The target is a BrnT family toxin from Pseudomonadota.

Target sequence: MLIDFDPAKDRVNQAKHGISLAAAESFEWDCAVIDPDTRFEYAEERFQGLGLIGNRVHMVVFTVRGDSIRIISLRKANKREEKRYADQT

Starting nanobody, numbered sequentially along its chain: QVQLQESGGGLVQPGGSLRLSCAASGFTVSTATMSWVRQAPGEGREWVSFIFGRHGSTYYADSVKGRFTIARDNVKNTLYLLMDSLKSDDTAVYYCAKLNFGLKSDGYDYWGQGTQVTVSS

A model of the two together, with the target as the first chain:
């Protein structure tokens, strides 16, 4: 399954979080905790994923686009999110 | 080695129902990210449903939302697609897939052989 992202969103993510959206390729998808993102009313359905990149828990936000997974943002998880990942793994 | 085997396809009338099964070996279905994909003759692949990782959140393409349900049975290590209110547009070969995500082609995914679903009066 292809992962893609908008280059403009990638530049924003790098400026804000110090991480390229391309790092989502190294995200451990099979072990991730994935939930619908209900924080806002989005035009298309979004998902939040908590999972490992290396030895650090990260939060990925993505959408499903027909033939790909579109990555919207990627950052290191905060303490509450790390605990949620640990509790559900 | 990962193996996937679909079954449960067949001929059904419009408005009918089918349950497709995907028996898996070489991995645990309850923790995998998996999908049902369909392809009609002369058309591209359509990713109709996903189930994500051990938490099991689901996604449905707009074309099947409200009519299809993806589910898994941990005891039988099997993925299901429950299809209701079938239409002629649902006629396709249906594949299950175990997904690996990447920035390049989907050559890392594992696919079953497919099962034919035909919706015809």
């Amino acid at each position: 399954m292809l992962i893609d992202f908008d280059p403009a969103k990638d530049r924003v993510n790098q400026a804000k979080h110090g991480i390229s959206l391309a790092a989502a390729e190294s995200f451990e998808w099979d072990c991730a905790v994935i939930d619908p993102d209900t924080r806002f009313e989005y035009a298309e359905e979004r998902f939040q994923g908590l999972g490992l990149i290396g030895n650090r828990v990260h939060m990925v936000v993505f959408t499903v686009r027909g033939d790909s997974i579109r990555i919207i943002s990627l950052r290191k998880a905060n303490k509450r999110e790390e605990k949620r990942y640990a509790d559900q793994t | 080695q990962v193996q996937l085997q679909e079954s449960g396809g067949g001929l059904v009338q419009p408005g009918g129902s089918l349950r497709l099964s995907c028996a898996a070996s070489g991995f645990t279905v309850s923790t995998a990210t998996m999908s049902w994909v369909r392809q009609a003759p002369g058309e591209g692949r359509e990713w109709v449903s996903f189930i994500f990782g051990r938490h099991g959140s689901t996604y449905y393409a707009d074309s099947v939302k409200g009519r299809f349900t993806i589910a898994r049975d941990n005891v039988k290590n099997t993925l299901y697609l429950l299809m209701d209110s079938l239409k002629s547009d649902d006629t396709a070969v249906y594949y299950c897939a175990k997904l690996n995500f990447g920035l390049k082609s989907d050559g890392y995914d594992y696919w079953g052989q497919g099962t034919q679903v035909t919706v015809s009066s």

Every structure and outcome described here reflects a computed view of the interface rather than a laboratory measurement.

The first mutant combines L99G, L103R and K104S in the binder's CDR3 and is predicted to be worse than the starting design. Before the edits, L99 rests against target M1, L103 lies against target I3, A22 and E25, and K104 only grazes target L2. The mutant cannot be placed reliably on the target, so its contacts are unknown. Lost leucine packing is a plausible cause, but no single edit can be blamed. The starting sequence remains the working design.

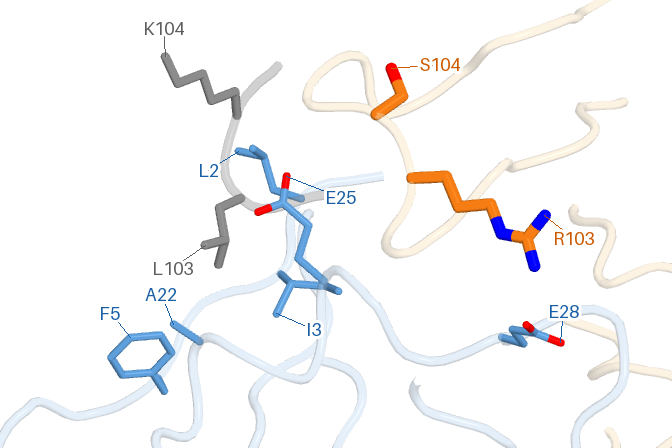
L103R and K104S are laid onto the earlier pose near target L2, I3, A22 and E25, with old side chains gray, new ones orange and target residues blue. Each close-up shows one of several predicted models, with close polar atoms joined by dashes; the text counts only contacts that most of the models share.

The N100K edit in CDR3 seems to help predicted binding. Asparagine and lysine make the same backbone-to-backbone hydrogen bond with target M1. The gains appear elsewhere: the backbone of binder R54 now bonds to that of target D30, and the backbone of binder L103 to target E25. The benefit may therefore be indirect, through the way the loops settle. N100K enters the working design.

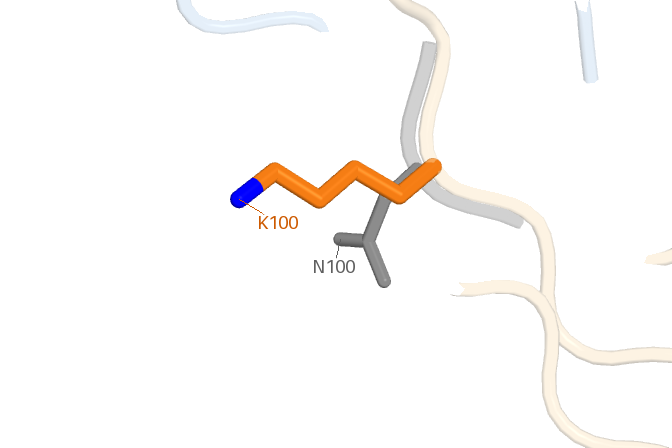
The N100K edit is shown, with no target residue near enough to be drawn.

Following H55L in CDR2, the complex is predicted to be less stable. Histidine sits against target V33 and hydrogen-bonds to target D35, Q88 and the backbone of I34. Leucine keeps the V33 contact, but its hydrocarbon side chain cannot form hydrogen bonds, which probably accounts for the loss. H55 is retained.

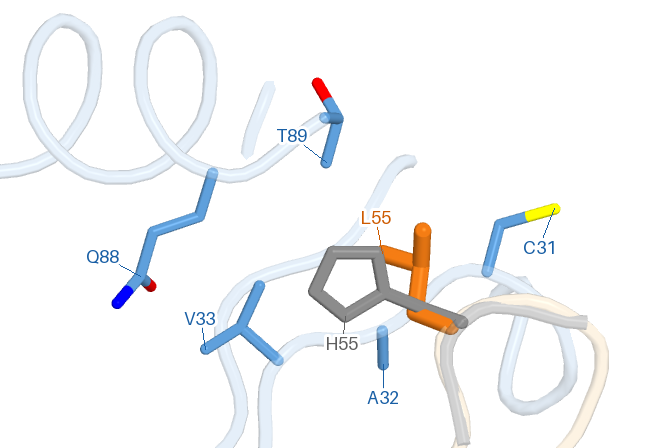
H55L is shown near target A32, V33 and Q88, with the old binder laid onto the new pose.

Judged against the working design, the D109W mutant has a far looser predicted hold on the target. D109, in CDR3, hydrogen-bonds to the backbone of target M1. Because M1 begins the modelled chain, an acidic side chain may suit its positively charged amino terminus. Tryptophan is bulky and uncharged, and the mutant yields no dependable bound arrangement. The edit is dropped.

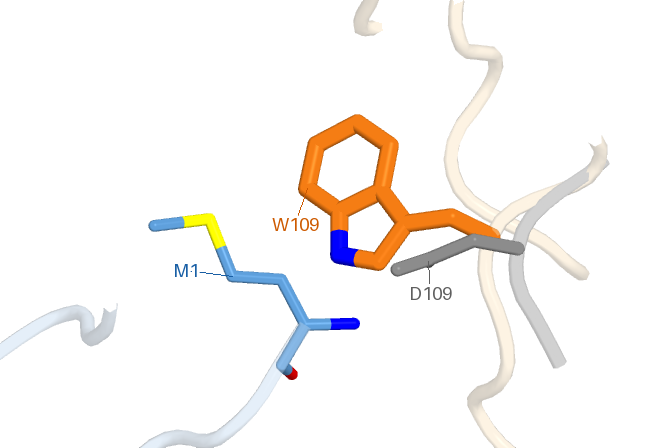
D109W is laid onto the earlier pose beside target M1.

Under L99I in CDR3, the interface is expected to become neither stronger nor weaker. Leucine lies against target M1, whereas isoleucine only brushes it, and binder W47 in the framework gains a hydrogen bond to the backbone of target G66. The position appears to tolerate a different hydrophobic shape of the same size. The working design is unchanged.

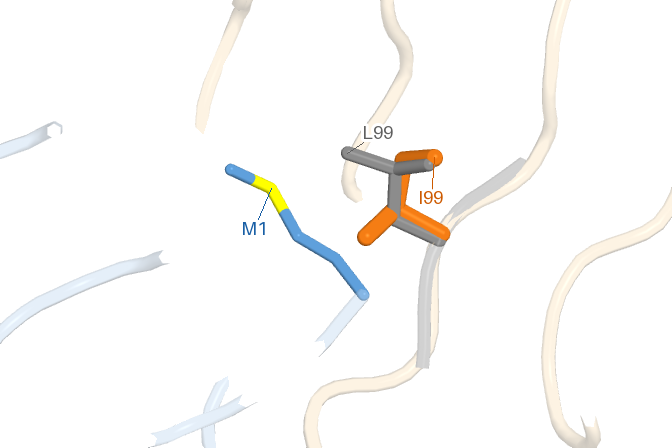
L99I is shown beside target M1.

The D109R mutant is computed to be far worse than the working design. Arginine replaces the aspartate that bonds to the backbone of target M1, and no reliable placement emerges. Tryptophan and arginine both add bulk and remove the negative charge, so the position seems to favor a short acidic residue, although size and charge are not separated. D109 stays.

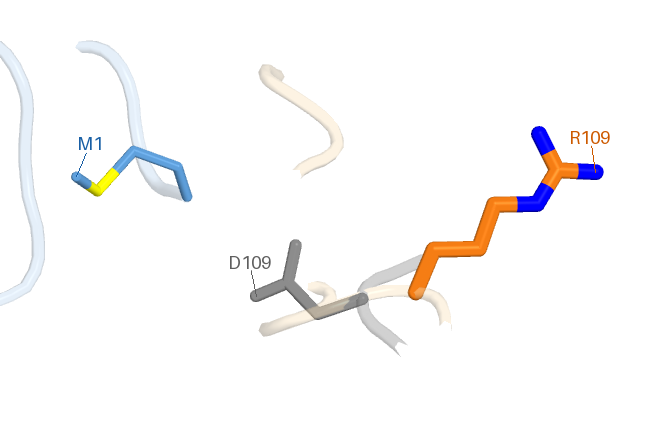
D109R is shown beside target M1.

Together, A32Y in CDR1 and L99I and S105G in CDR3 seem to help modelled binding. Local contacts hardly change: position 32 still skims target D30, position 99 rests against target M1, and position 105 remains at the fringe of target L2. Elsewhere, binder G107 gains a backbone-to-backbone hydrogen bond with target M1, binder Y108 bonds to target D67, and binder W47 trades contact with target M1 for G66. Binder S57 and F101 lose their packing against target I34 and I3, respectively. The new CDR3 bonds may outweigh these losses, perhaps helped by glycine's flexibility, but no edit can be credited individually, and L99I alone is neutral. All three are carried forward.

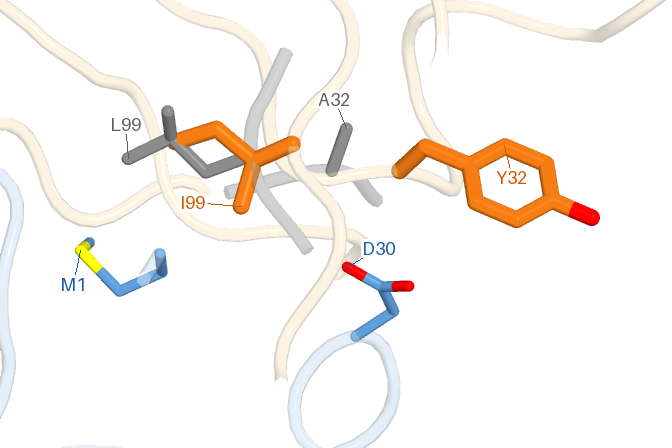
L99I and A32Y are shown with target M1 and D30.

Following F101E in CDR3, the modelled complex is far less stable. Phenylalanine nestles among target M1, W29 and I69, a hydrophobic cluster well suited to an aromatic ring. The mutant has no trustworthy docked structure. Glutamate would remove the ring and bring a charge into nonpolar surroundings, a likely reason for the loss. F101 is kept.

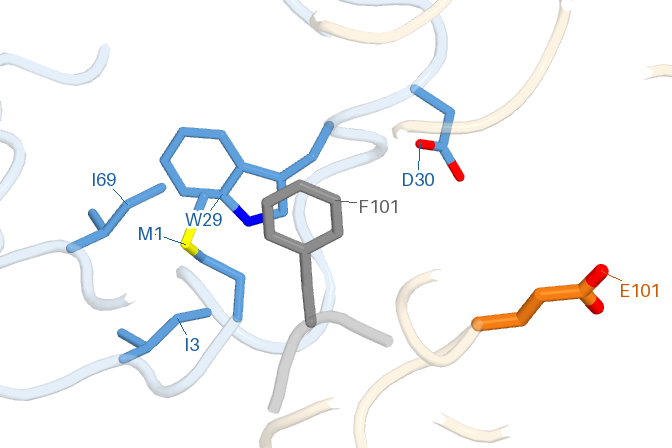
F101E is laid onto the earlier pose among target M1, I3, W29 and I69.

Compared with the working design, the G102L mutant is predicted to hold the target more loosely. This CDR3 position keeps its hydrogen bonds to the backbones of target M1 and I3, and binder F101 even regains contact with I3. The contacts do not explain the result, though the loop may prefer a conformation that glycine adopts more easily. G102 stays.

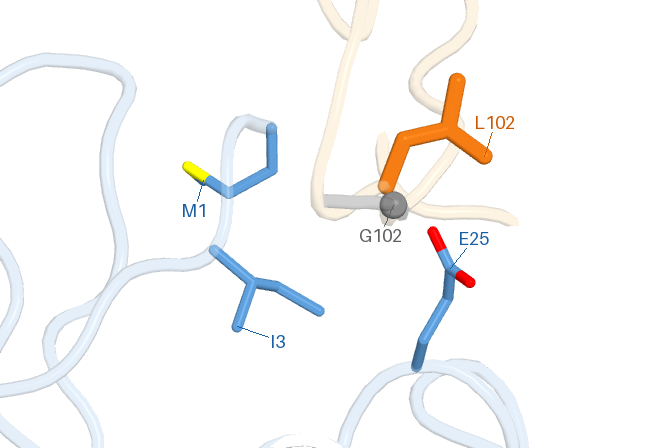
G102L is shown with target M1, I3 and E25.

Under L103K in CDR3, the interface is expected to become much weaker. Leucine lies against target I3, A22 and E25, and its backbone bonds to E25. Lysine still meets E25 and forms a salt bridge with it, but gives up I3, A22 and the backbone bond. Binder K65 also gains a salt bridge with target E45, and binder S57 regains packing with target I34. These additions apparently cannot replace leucine's nonpolar fit, and the edit is discarded.

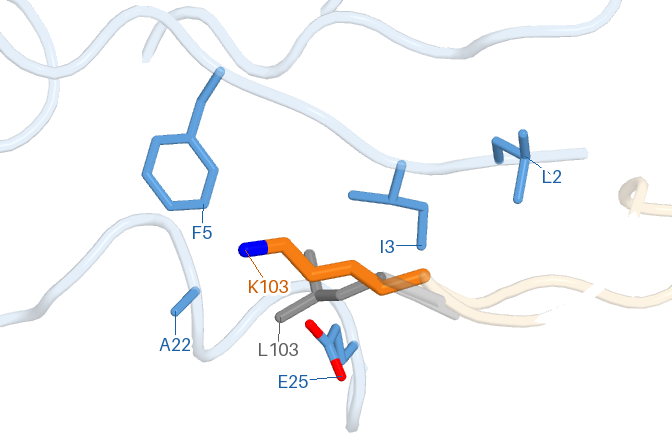
L103K is shown with target I3, F5, A22 and E25.

The T33N mutant, edited in CDR1, is predicted to be far worse than the working design. Threonine hydrogen-bonds to target D30 through both its backbone and its side chain, while asparagine bonds to the backbone of target W29 instead. Some packing is gained elsewhere, but binder R54 and Y108 lose their bonds to target D30 and D67, respectively, and binder L103 leaves target A22. Threonine's short hydroxyl-bearing side chain probably helps organize the polar network around D30. T33 is retained.

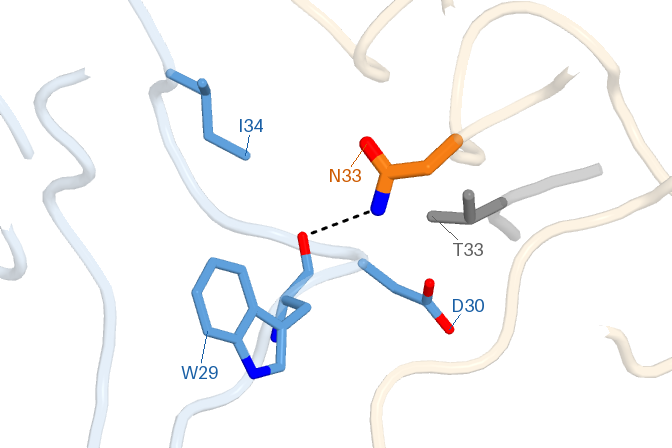
T33N is shown with target W29, D30 and I34.

The F101R edit seems to hurt predicted binding severely. It removes the ring that sits among target M1, W29 and I69, and the mutant's position on the target is left uncertain. Since either charge is strongly disfavored here, the likely requirement is hydrophobic packing. The working design keeps F101.

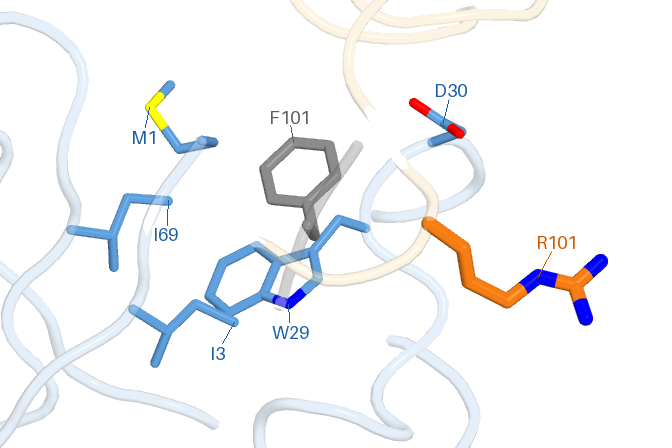
F101R is laid onto the earlier pose among target M1, I3, W29 and I69.

Following I99W, K100G and L103F in CDR3, the complex is computed to be far less stable. Tryptophan extends beyond target M1 to V64 and I69, and glycine preserves the backbone bond to M1. Phenylalanine adds target D4 and F5 to leucine's packing partners but loses the backbone hydrogen bond to target E25. The binder shifts, and its W47 and Y108 both lose their interactions with target D67. The larger side chains may push it out of register despite touching more of the target, although the edits cannot be separated. None is kept.

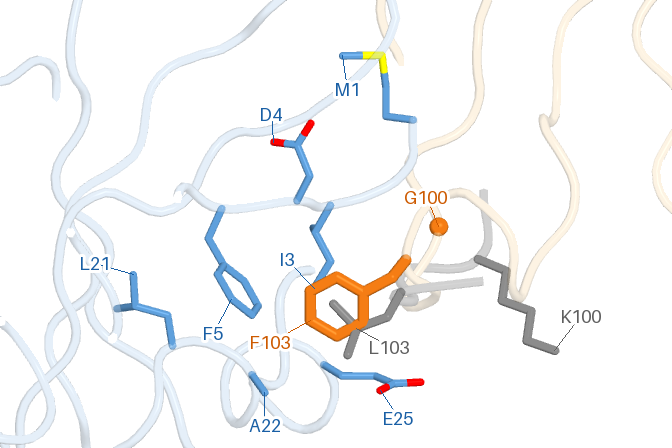
L103F and K100G are shown with target M1, I3, D4, F5, A22 and E25.

Judged against the working design, the G53D mutant has a much looser modelled grip. Glycine at this CDR2 position is only marginally in contact with target D30, whereas aspartate leans against target I34 and bonds to its backbone. Packing rearranges elsewhere, and the side-chain bond from binder T33 and the backbone bond from binder R54 to target D30 disappear. Crowding or charge repulsion near D30 could be responsible. G53 stays.

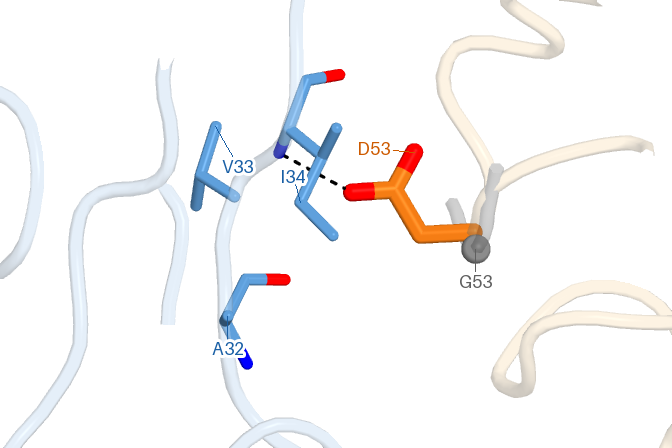
G53D is shown near target A32, V33 and I34, with the old binder laid onto the new pose.

Under S57T in CDR2, the interface is predicted to become stronger. Serine makes only glancing contact with target I34 in the working design, while threonine both rests against it and hydrogen-bonds to its backbone. Threonine keeps the hydroxyl and adds a methyl group, which plausibly supplies nonpolar contact and helps orient the bond. S57T joins the working design.

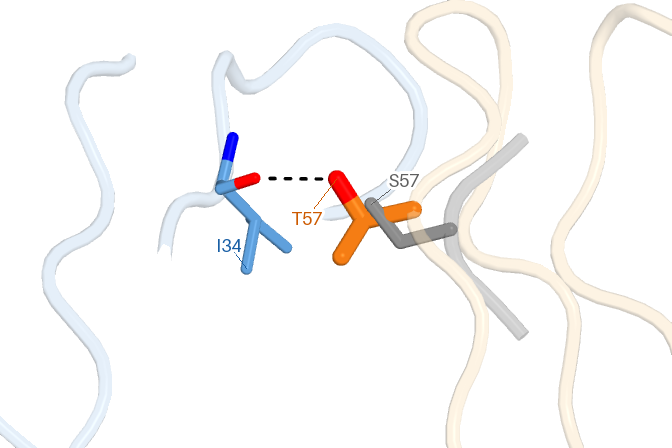
S57T is shown beside target I34.

The G107A mutant is computed to be worse than the working design. Alanine preserves this CDR3 position's backbone bond with target M1 and adds packing against target M1 and D67, but binder W47 loses its contact with D67. Even a methyl group may be enough to crowd this part of the interface. G107 is retained.

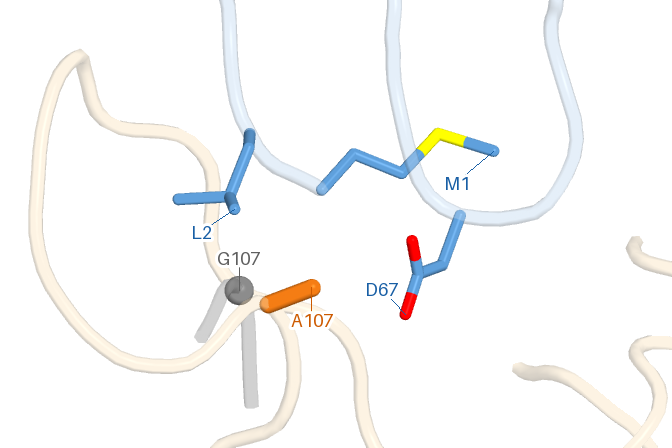
G107A is shown with target M1, L2 and D67.

The K104S edit in CDR3 seems to do essentially nothing to predicted binding. Lysine only skirts target L2 and E25, and serine remains in faint contact with L2. The long, charged side chain thus appears to contribute little at this peripheral position. The working design keeps K104.

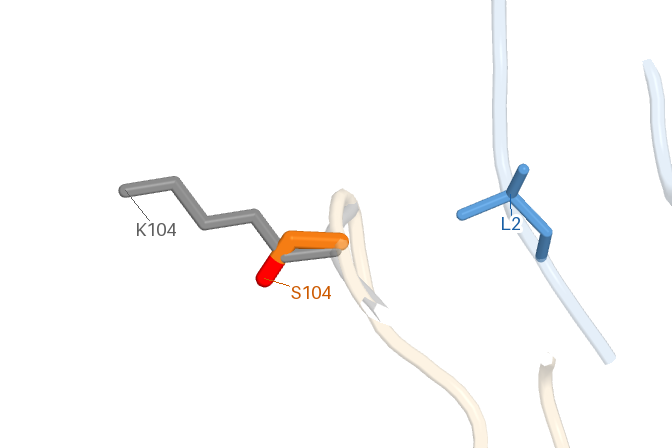
K104S is shown beside target L2.

Following G53Y, the complex is expected to be much less stable. Where glycine scarcely reaches target D30, tyrosine presses against target D30 and C31. Binder H55 gains contact with target Q88, but both H55 and binder T57 lose their packing against target I34. The ring may lever CDR2 away from that residue, and the edit is dropped.

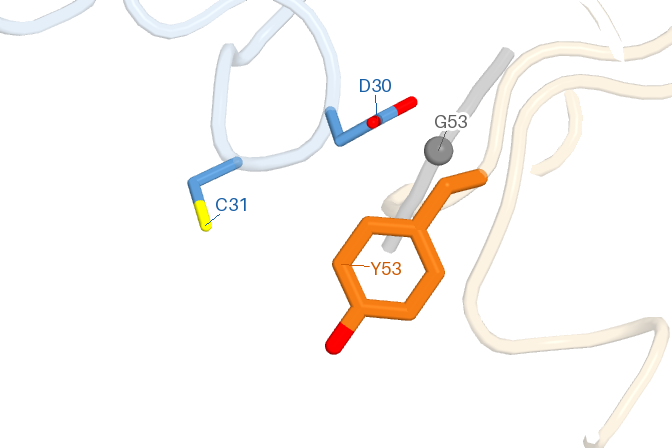
G53Y is shown with target D30 and C31.

Relative to the working design, the G53P mutant's predicted hold is far looser. Proline makes only slight contact with target W29 and D30. Binder Y32 and T57 gain packing against target D30 and F47, respectively, but the hydrogen bonds from binder T33 and R54 to D30 vanish. Acidic, aromatic and rigid replacements all fare badly here, suggesting that the loop needs glycine's small size or backbone freedom. G53 is kept.

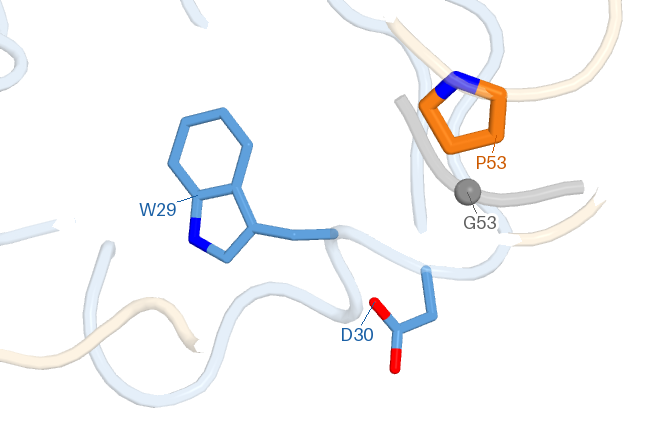
G53P is shown with target W29 and D30.

The best design overall carries A32Y, S57T, L99I, N100K and S105G. It is predicted to bind far better than the starting nanobody, and its interface is modelled with confidence.

Final sequence: QVQLQESGGGLVQPGGSLRLSCAASGFTVSTYTMSWVRQAPGEGREWVSFIFGRHGTTYYADSVKGRFTIARDNVKNTLYLLMDSLKSDDTAVYYCAKIKFGLKGDGYDYWGQGTQVTVSS

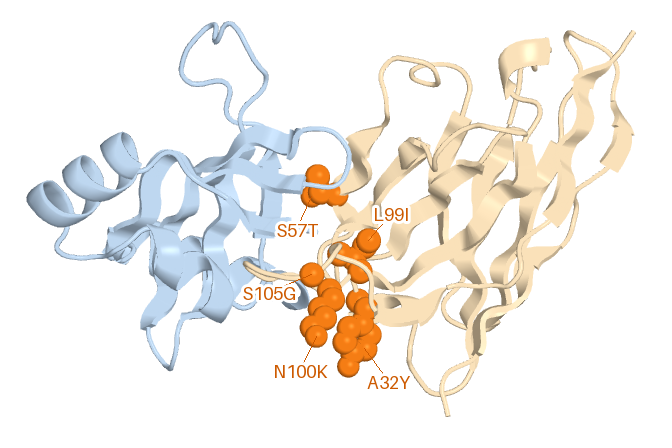
The final complex is shown with the target pale blue, the binder pale orange and the side chains that differ from the start as orange spheres.

The predictions favor a binder whose CDR3 grips the start of the target chain through backbone hydrogen bonds, from binder positions 100, 102 and 107 to target M1 and from 102 to target I3. Lysine is preferred to asparagine at 100, apparently indirectly, and glycine is preferred at 102 and 107. Hydrophobic binder side chains complete this grip: F101 against target M1, W29 and I69, L103 against target I3 and A22, and leucine or isoleucine at 99. Binder Y108 bonds to target D67. Aspartate at 109 is strongly favored over the bulky replacements tried, although its bond to M1 is not among the final contacts.

Outside CDR3, the predictions favor T33 and the backbone of R54 bonding to target D30, glycine at binder position 53, histidine over leucine at 55, and threonine at 57 against target I34. Binder W47, F50, F52 and Y59 supply aromatic packing but are untested, while position 104 tolerates serine. The predictions disfavor charge at 101 or 103, replacement of the glycines at 53, 102 and 107, and edits that gain local contact at the expense of the interactions around target D30, I34 and D67.